Scientist: How does a nanobody grip a surface where exposed aromatic rings and other greasy side chains lie among charged ones? That is the problem posed by Immunity protein 8 from Paenibacillaceae.

The target sequence, possibly one domain of the protein, is: MLIHKKEDYILIKPSLKFLGVAFPPDSDDDFWVVLSAEIGEEGSKGVDVFYFNLTTPKRLMYVLQNQKAVFKRGLIIVDKYDYETAKKIIQDIILECKGETWHEVRSNIMKYCMSEYGD

The starting nanobody is: EVQLVESGGGLVQAGGSLRLSCAASGFRVFIYIMDWYRQAPGKQRVVVASIDDDGDTDYSNSVKGRFTISRDNAKNTVYLQMNSLKPEDTAVYYCAADPYGSPPGTPNYWGQGTQVTVSS

Modelled complex:
């Protein structure tokens, strides 16, 4: 009798339920925004909140005039602000973040962002 | 909806202390640069203290060593501890939220302010 690997069909798949921006940019190519992502198990209603950094080369260069380096967890750099593009980028990122438990899924997602209250 | 509500202002004698609070809703304070500004009568608003998402703080020369900015992420609240108050500290104090890397003096959102009056 063969024992199937459980991850093939019981892995928890994260799904982006909502993506918000409290302070939208006032310029398409010069910004640094934080996107709030409500991410939960595919097929379930519950979510945890995660925060992604999204910036442009122009703003990044401004920051580097005042700092020796930029270090941010999972900094996403785009050429311009487009909400649907940002949403798709985040959806693609989290597709790689499957796990056997929600804690494992959260841990994988947090390689790219910050979570509400941390772990 | 985004909201910042300052409290803790009042009348205090010179040399005294006050602690201001800024309760935030609609966003998380730990992921933004949070500032305290003040505006004295007839003057422009100026930044006096800042705390960034890494917890690094910065102060204007006029308050350095007397004021301390801090935050409580669980309460989603930013504080300004003001010690050794002087009449020159009399102002309306505003809490503000800035996106990372914004130019100084251009925060995305302001609170309504709390009055601090320091008498001699």

Colleague: It has to cover the nonpolar patches while leaving the charges with partners or water. Initially, several binder residues surround target F23, CDR1 lies against target V34 and Y51, and binder R28 and D53 form salt bridges with target E116 and K72. Numbering is sequential along each chain, not an antibody scheme. All structures and binding effects here are computed and would need experiments to confirm them.

Scientist: With that design as the reference, what do F27→Y and I31→V in CDR1 do alongside D53→Q in CDR2?

Colleague: Predicted affinity is about level, so the reference stays. Y27 still touches target F23, and V31 adds target M114 to V34 and Y51. Q53 trades the salt bridge for hydrogen bonds to target N53 and K72 and contact with M114, while binder D54 takes over the charge pairing.

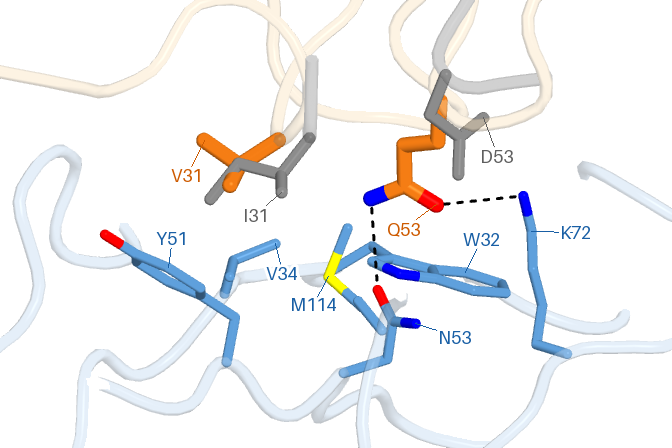
I31→V and D53→Q near target V34, Y51, N53 and K72, with old side chains gray, new ones orange and target residues blue. These views use one predicted model apiece and draw its polar contacts as dashes; the discussion ignores those that don't recur across predictions.

Scientist: And just F27→Y and I31→V?

Colleague: That mutant comes out behind in the prediction, with no reliable placement on the target from which to read contacts. It differs from the previous mutant only by lacking Q53, which suggests glutamine helps in this background.

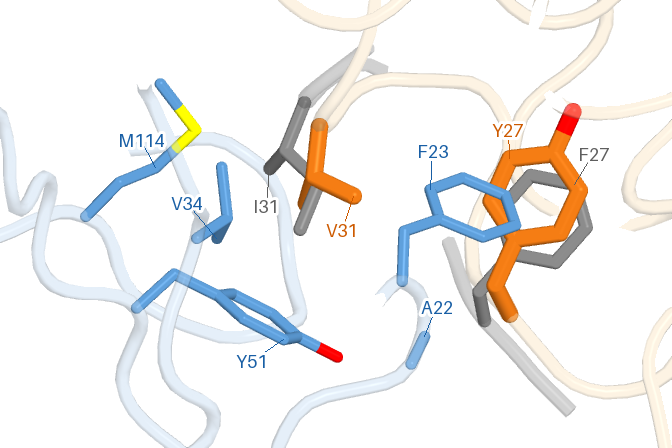
I31→V and F27→Y with target F23, V34 and Y51.

Scientist: What about R28→W and F30→L in CDR1?

Colleague: The modelled interaction gets much weaker, and the binding geometry is uncertain. In the reference, both residues rest on target Y51, and R28 pairs with target E116. Removing the positive charge or the phenyl ring could be responsible.

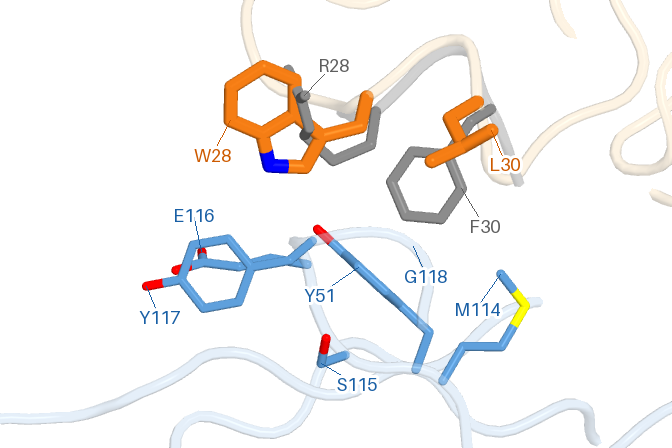
R28→W and F30→L beside target Y51, M114 and E116.

Scientist: Suppose F27→Y and D53→Q come with Y32→L in CDR1.

Colleague: The prediction is essentially unchanged, and so is the reference. Y27 shifts from target F23 to A22, and L32 keeps target F23 but loses V34. Q53 again hydrogen-bonds to target N53 and K72. Binder D54 gains a salt bridge as R28 loses one, so gains and losses may cancel.

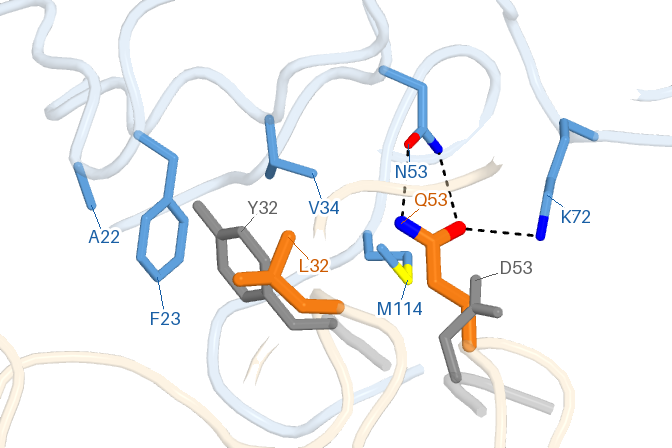
D53→Q and Y32→L with target F23, V34, N53 and K72.

Scientist: How does I31→M fare with Y109→V in CDR3?

Colleague: Predicted affinity rises sharply, making this the new reference. Flexible M31 reaches target M114 as well as V34 and Y51, while the smaller V109 still meets target F23. Binder F30 picks up target G118, and binder D54 pairs with target K72, although binder R28 lets go of target E116. Better nonpolar fit is plausible, but neither substitution can be credited alone.

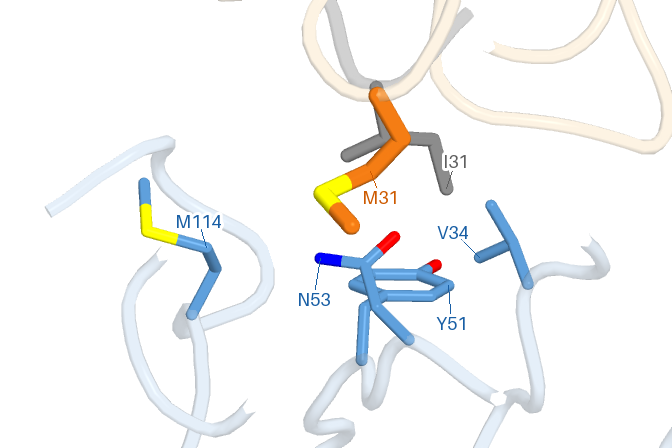
I31→M among target V34, Y51, N53 and M114.

Scientist: From there, what of M31→V with P99→N and Y100→F in CDR3?

Colleague: The mutant comes out ahead in the prediction and becomes the reference. Where proline only grazes target W32, N99 nestles against target F23 and W32 and hydrogen-bonds to their backbone, something proline's side chain cannot do. F100 keeps the ring contacts with target W32, V63 and K72, without the hydrogen bond to Q67. V31 gives up target M114, and binder R28 regains its salt bridge. The backbone bonds may outweigh the losses.

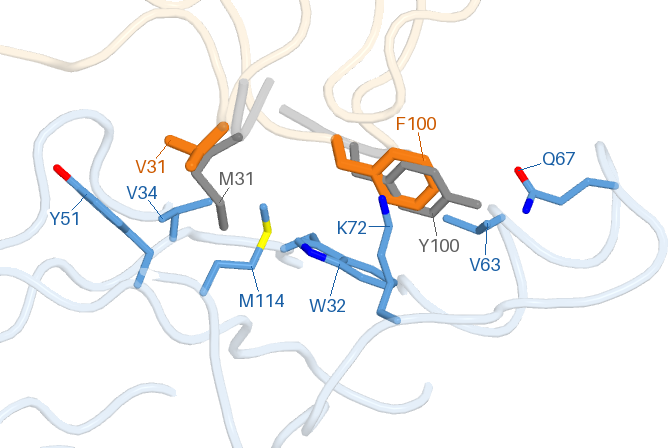
Y100→F and M31→V with target W32, V34, Y51, V63 and Q67.

Scientist: Further along CDR3, what happens with G101→F and P103→S?

Colleague: Predicted affinity falls steeply. F101 reaches target W32, V63 and Q67, but binder F100 loses target V63 and K72, and S103 loses proline's contact with target Y62. The added ring seems to compete with its neighbor, and serine may also loosen the loop.

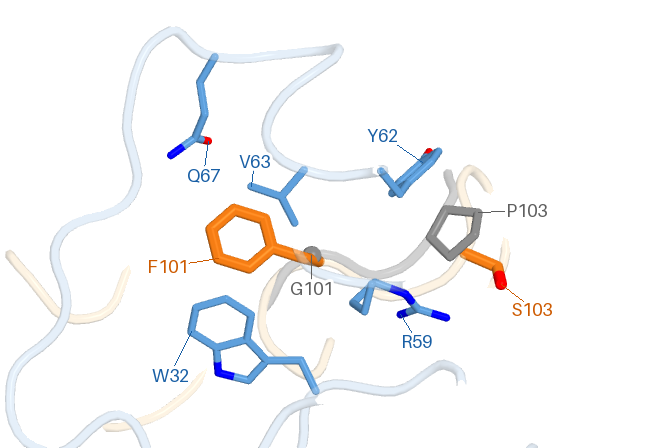
G101→F and P103→S near target W32, Y62, V63 and Q67.

Scientist: What about F100→Y with N108→Q, also in CDR3?

Colleague: The modelled interaction holds roughly steady, and neither is carried forward. Tyrosine's hydroxyl restores the hydrogen bond to target Q67, while Q108 lies on target F23 as asparagine does. Perhaps that bond only repays the cost of taking the hydroxyl out of water.

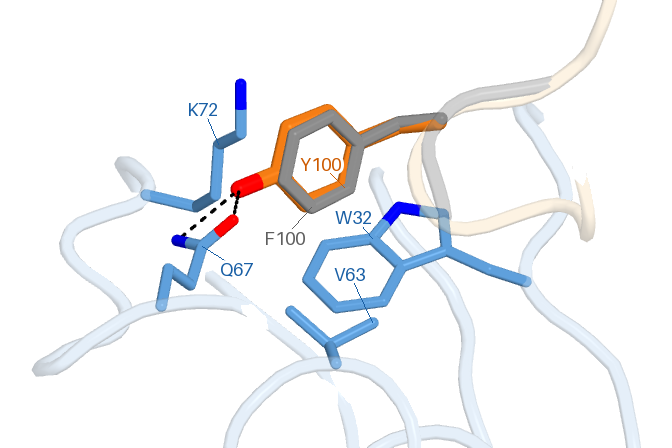
F100→Y with target W32, V63, Q67 and K72.

Scientist: And F100→Y paired with P103→S?

Colleague: This pair comes out behind in the prediction. Y100 again bonds to target Q67, but S103 hardly reaches target Y62, and binder A97 and N99 lose hold of target F23. Since tyrosine is tolerated in the previous mutant, losing the rigid proline is the likelier cause.

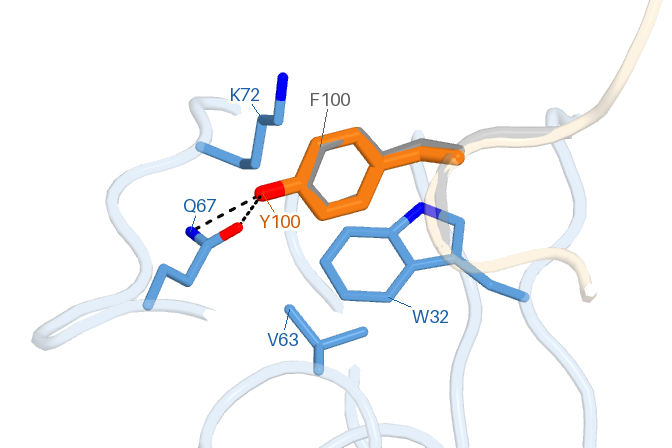
F100→Y beside target W32, V63, Q67 and K72.

Scientist: What do Y32→A and N99→S do?

Colleague: They make the modelled interaction far weaker. Alanine loses target V34 and only brushes F23. S99 keeps the backbone hydrogen bond to target W32, but loses the one to F23 and the packing against both. Shrinking these side chains together probably leaves the patch poorly covered.

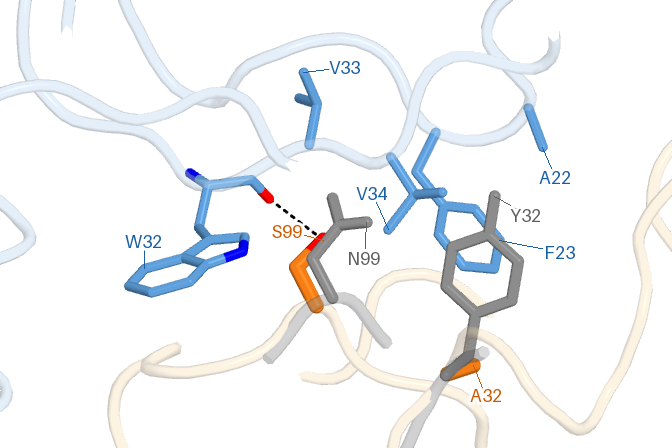
N99→S and Y32→A near target F23, W32 and V34.

Scientist: How about F100→V and N108→F?

Colleague: Predicted affinity falls a long way. V100 retains target W32 but appears too short for V63 and K72. F108 touches target F23 just as asparagine does, while binder A97 and N99 lose it. A ring added here apparently cannot replace the one removed.

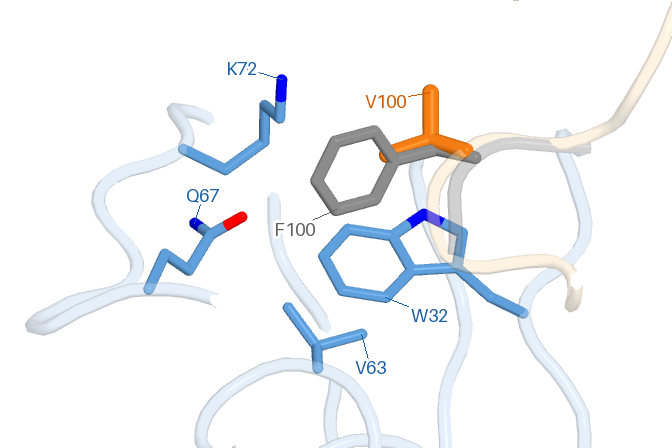
F100→V with target W32, V63 and K72.

Scientist: What follows from F27→Y with G101→V?

Colleague: The mutant lands far behind in the prediction, without a trustworthy bound structure to explain why. In the reference, binder G101 skims target R59, Y62 and V63. Both mutants that replace it fare badly, so the loop may need glycine's small size or backbone freedom, though each carries another substitution.

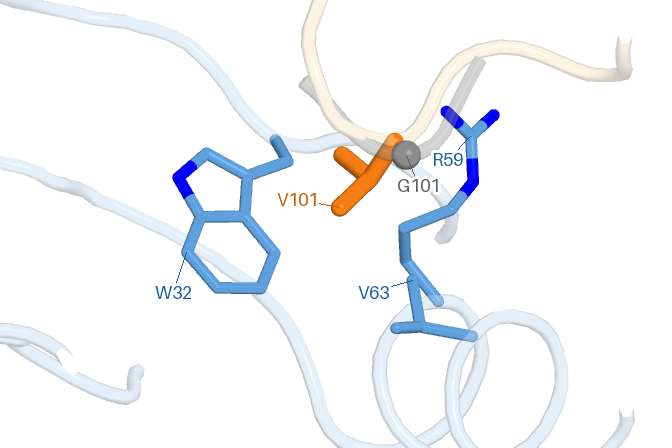
G101→V near target W32, R59 and V63.

Scientist: And S102→D with P103→I in CDR3?

Colleague: The modelled interaction gets weaker. D102 turns a marginal contact with target R59 into a salt bridge, and I103 preserves the contact with target Y62, so the contacts don't explain the decline. Proline's restraint on the backbone may matter.

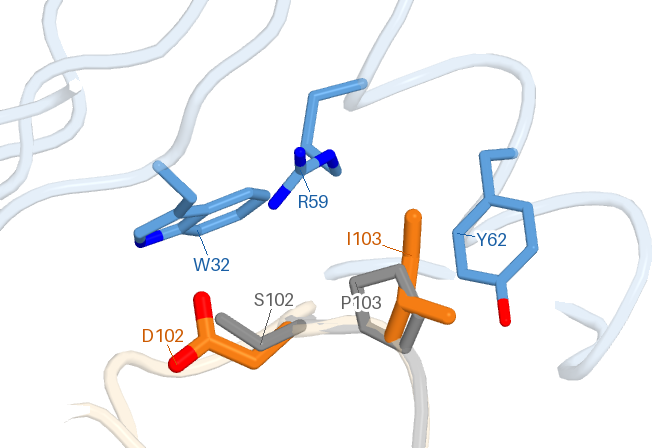
S102→D and P103→I beside target R59 and Y62.

Scientist: What if S102→D comes with Y32→W?

Colleague: There is a large fall in predicted affinity. D102 again pairs with target R59, and the new tryptophan still touches target F23 and V34. However, binder A97 and N99 lose their contacts with F23, including the backbone hydrogen bond. The bulkier ring may crowd CDR3.

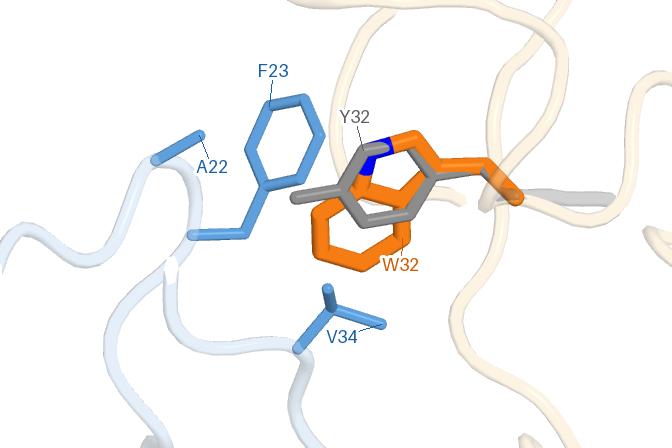
Y32→W with target A22, F23 and V34.

Scientist: How do Y32→A, F100→Y and N108→D do together?

Colleague: They come out behind in the prediction. A32 again loses target V34 and most contact with F23, and binder R28 loses its salt bridge to target E116. Y100 bonds to target Q67 and D108 stays on target F23, apparently without making up the difference.

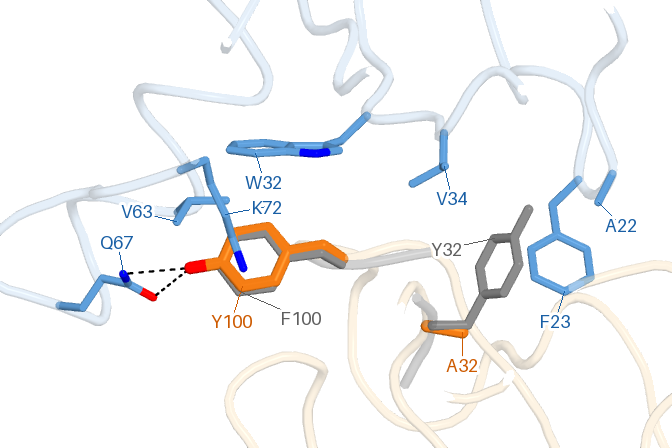
F100→Y and Y32→A with target F23, W32, V34 and Q67.

Scientist: What about D53→Q with D98→G in CDR3?

Colleague: The modelled interaction gets stronger, and this becomes the reference. Q53 exchanges its salt bridge for hydrogen bonds to target N53 and K72 and contact with M114. Binder D54 still pairs with that lysine, so a neutral amide may suit the spot better than another acid. Binder position 98 scarcely meets target F23 before or after, but glycine could contribute through loop shape or charge removal.

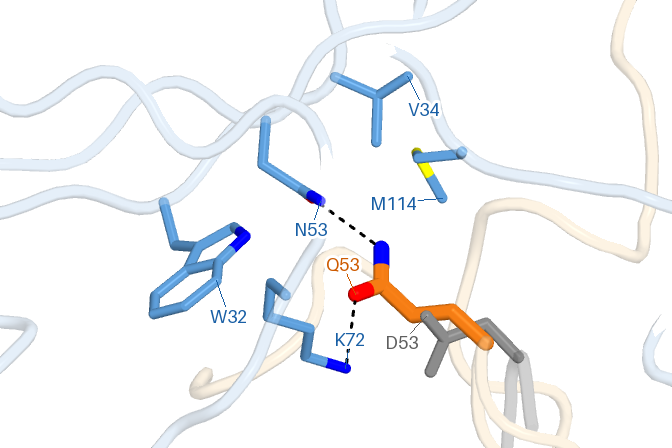
D53→Q near target N53, K72 and M114.

Scientist: And Y32→V with N108→Q on that reference?

Colleague: Predicted affinity falls. V32 keeps target F23 but loses V34. Binder Q108 and N99 gain hydrogen bonds to the backbone of target P24, yet N99 loses those to target F23 and W32, and binder V2 leaves F23. The tyrosine may help hold its neighbors in place.

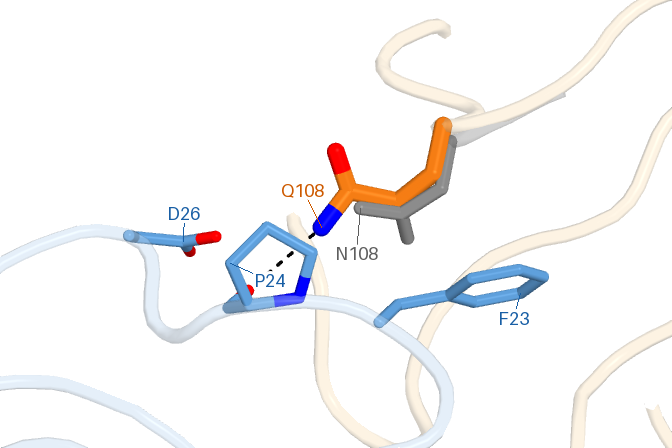
N108→Q with target F23, P24 and D26.

Scientist: Which design is best overall?

Colleague: The one carrying I31→V, D53→Q, D98→G, P99→N, Y100→F and Y109→V. It comes out far ahead of the start in the prediction, with a confidently modelled interface.

Its sequence is: EVQLVESGGGLVQAGGSLRLSCAASGFRVFVYIMDWYRQAPGKQRVVVASIDQDGDTDYSNSVKGRFTISRDNAKNTVYLQMNSLKPEDTAVYYCAAGNFGSPPGTPNVWGQGTQVTVSS

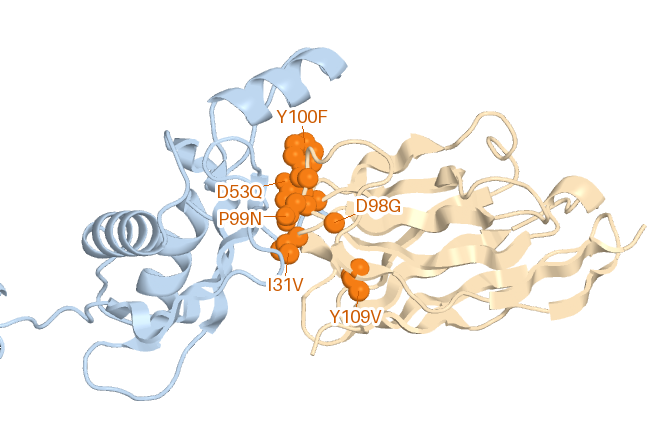
The final complex, with the target pale blue, the binder pale orange and side chains that differ from the start as orange spheres.

Scientist: So what does this target want from a binder?

Colleague: The predictions favor closely fitted rings supported by well-placed polar groups, though the combined substitutions leave individual roles inferred. On the binder, that means tyrosine at 32 across target F23 and V34, phenylalanine or tyrosine at 100 against target W32 and V63, and asparagine at 99 to bond with the target backbone. Binder R28 and F30 cover target Y51, with the arginine pairing with target E116, while glutamine at 53 beside aspartate at 54 suits target K72. Modest nonpolar side chains suffice at binder 31 and 109.

The predictions also favor keeping binder G101 and P103, and avoiding a smaller or larger residue at 32 or a short one at 100. An extra salt bridge or hydrogen bond is no assurance of higher predicted affinity, particularly when the fit around target F23 is disturbed.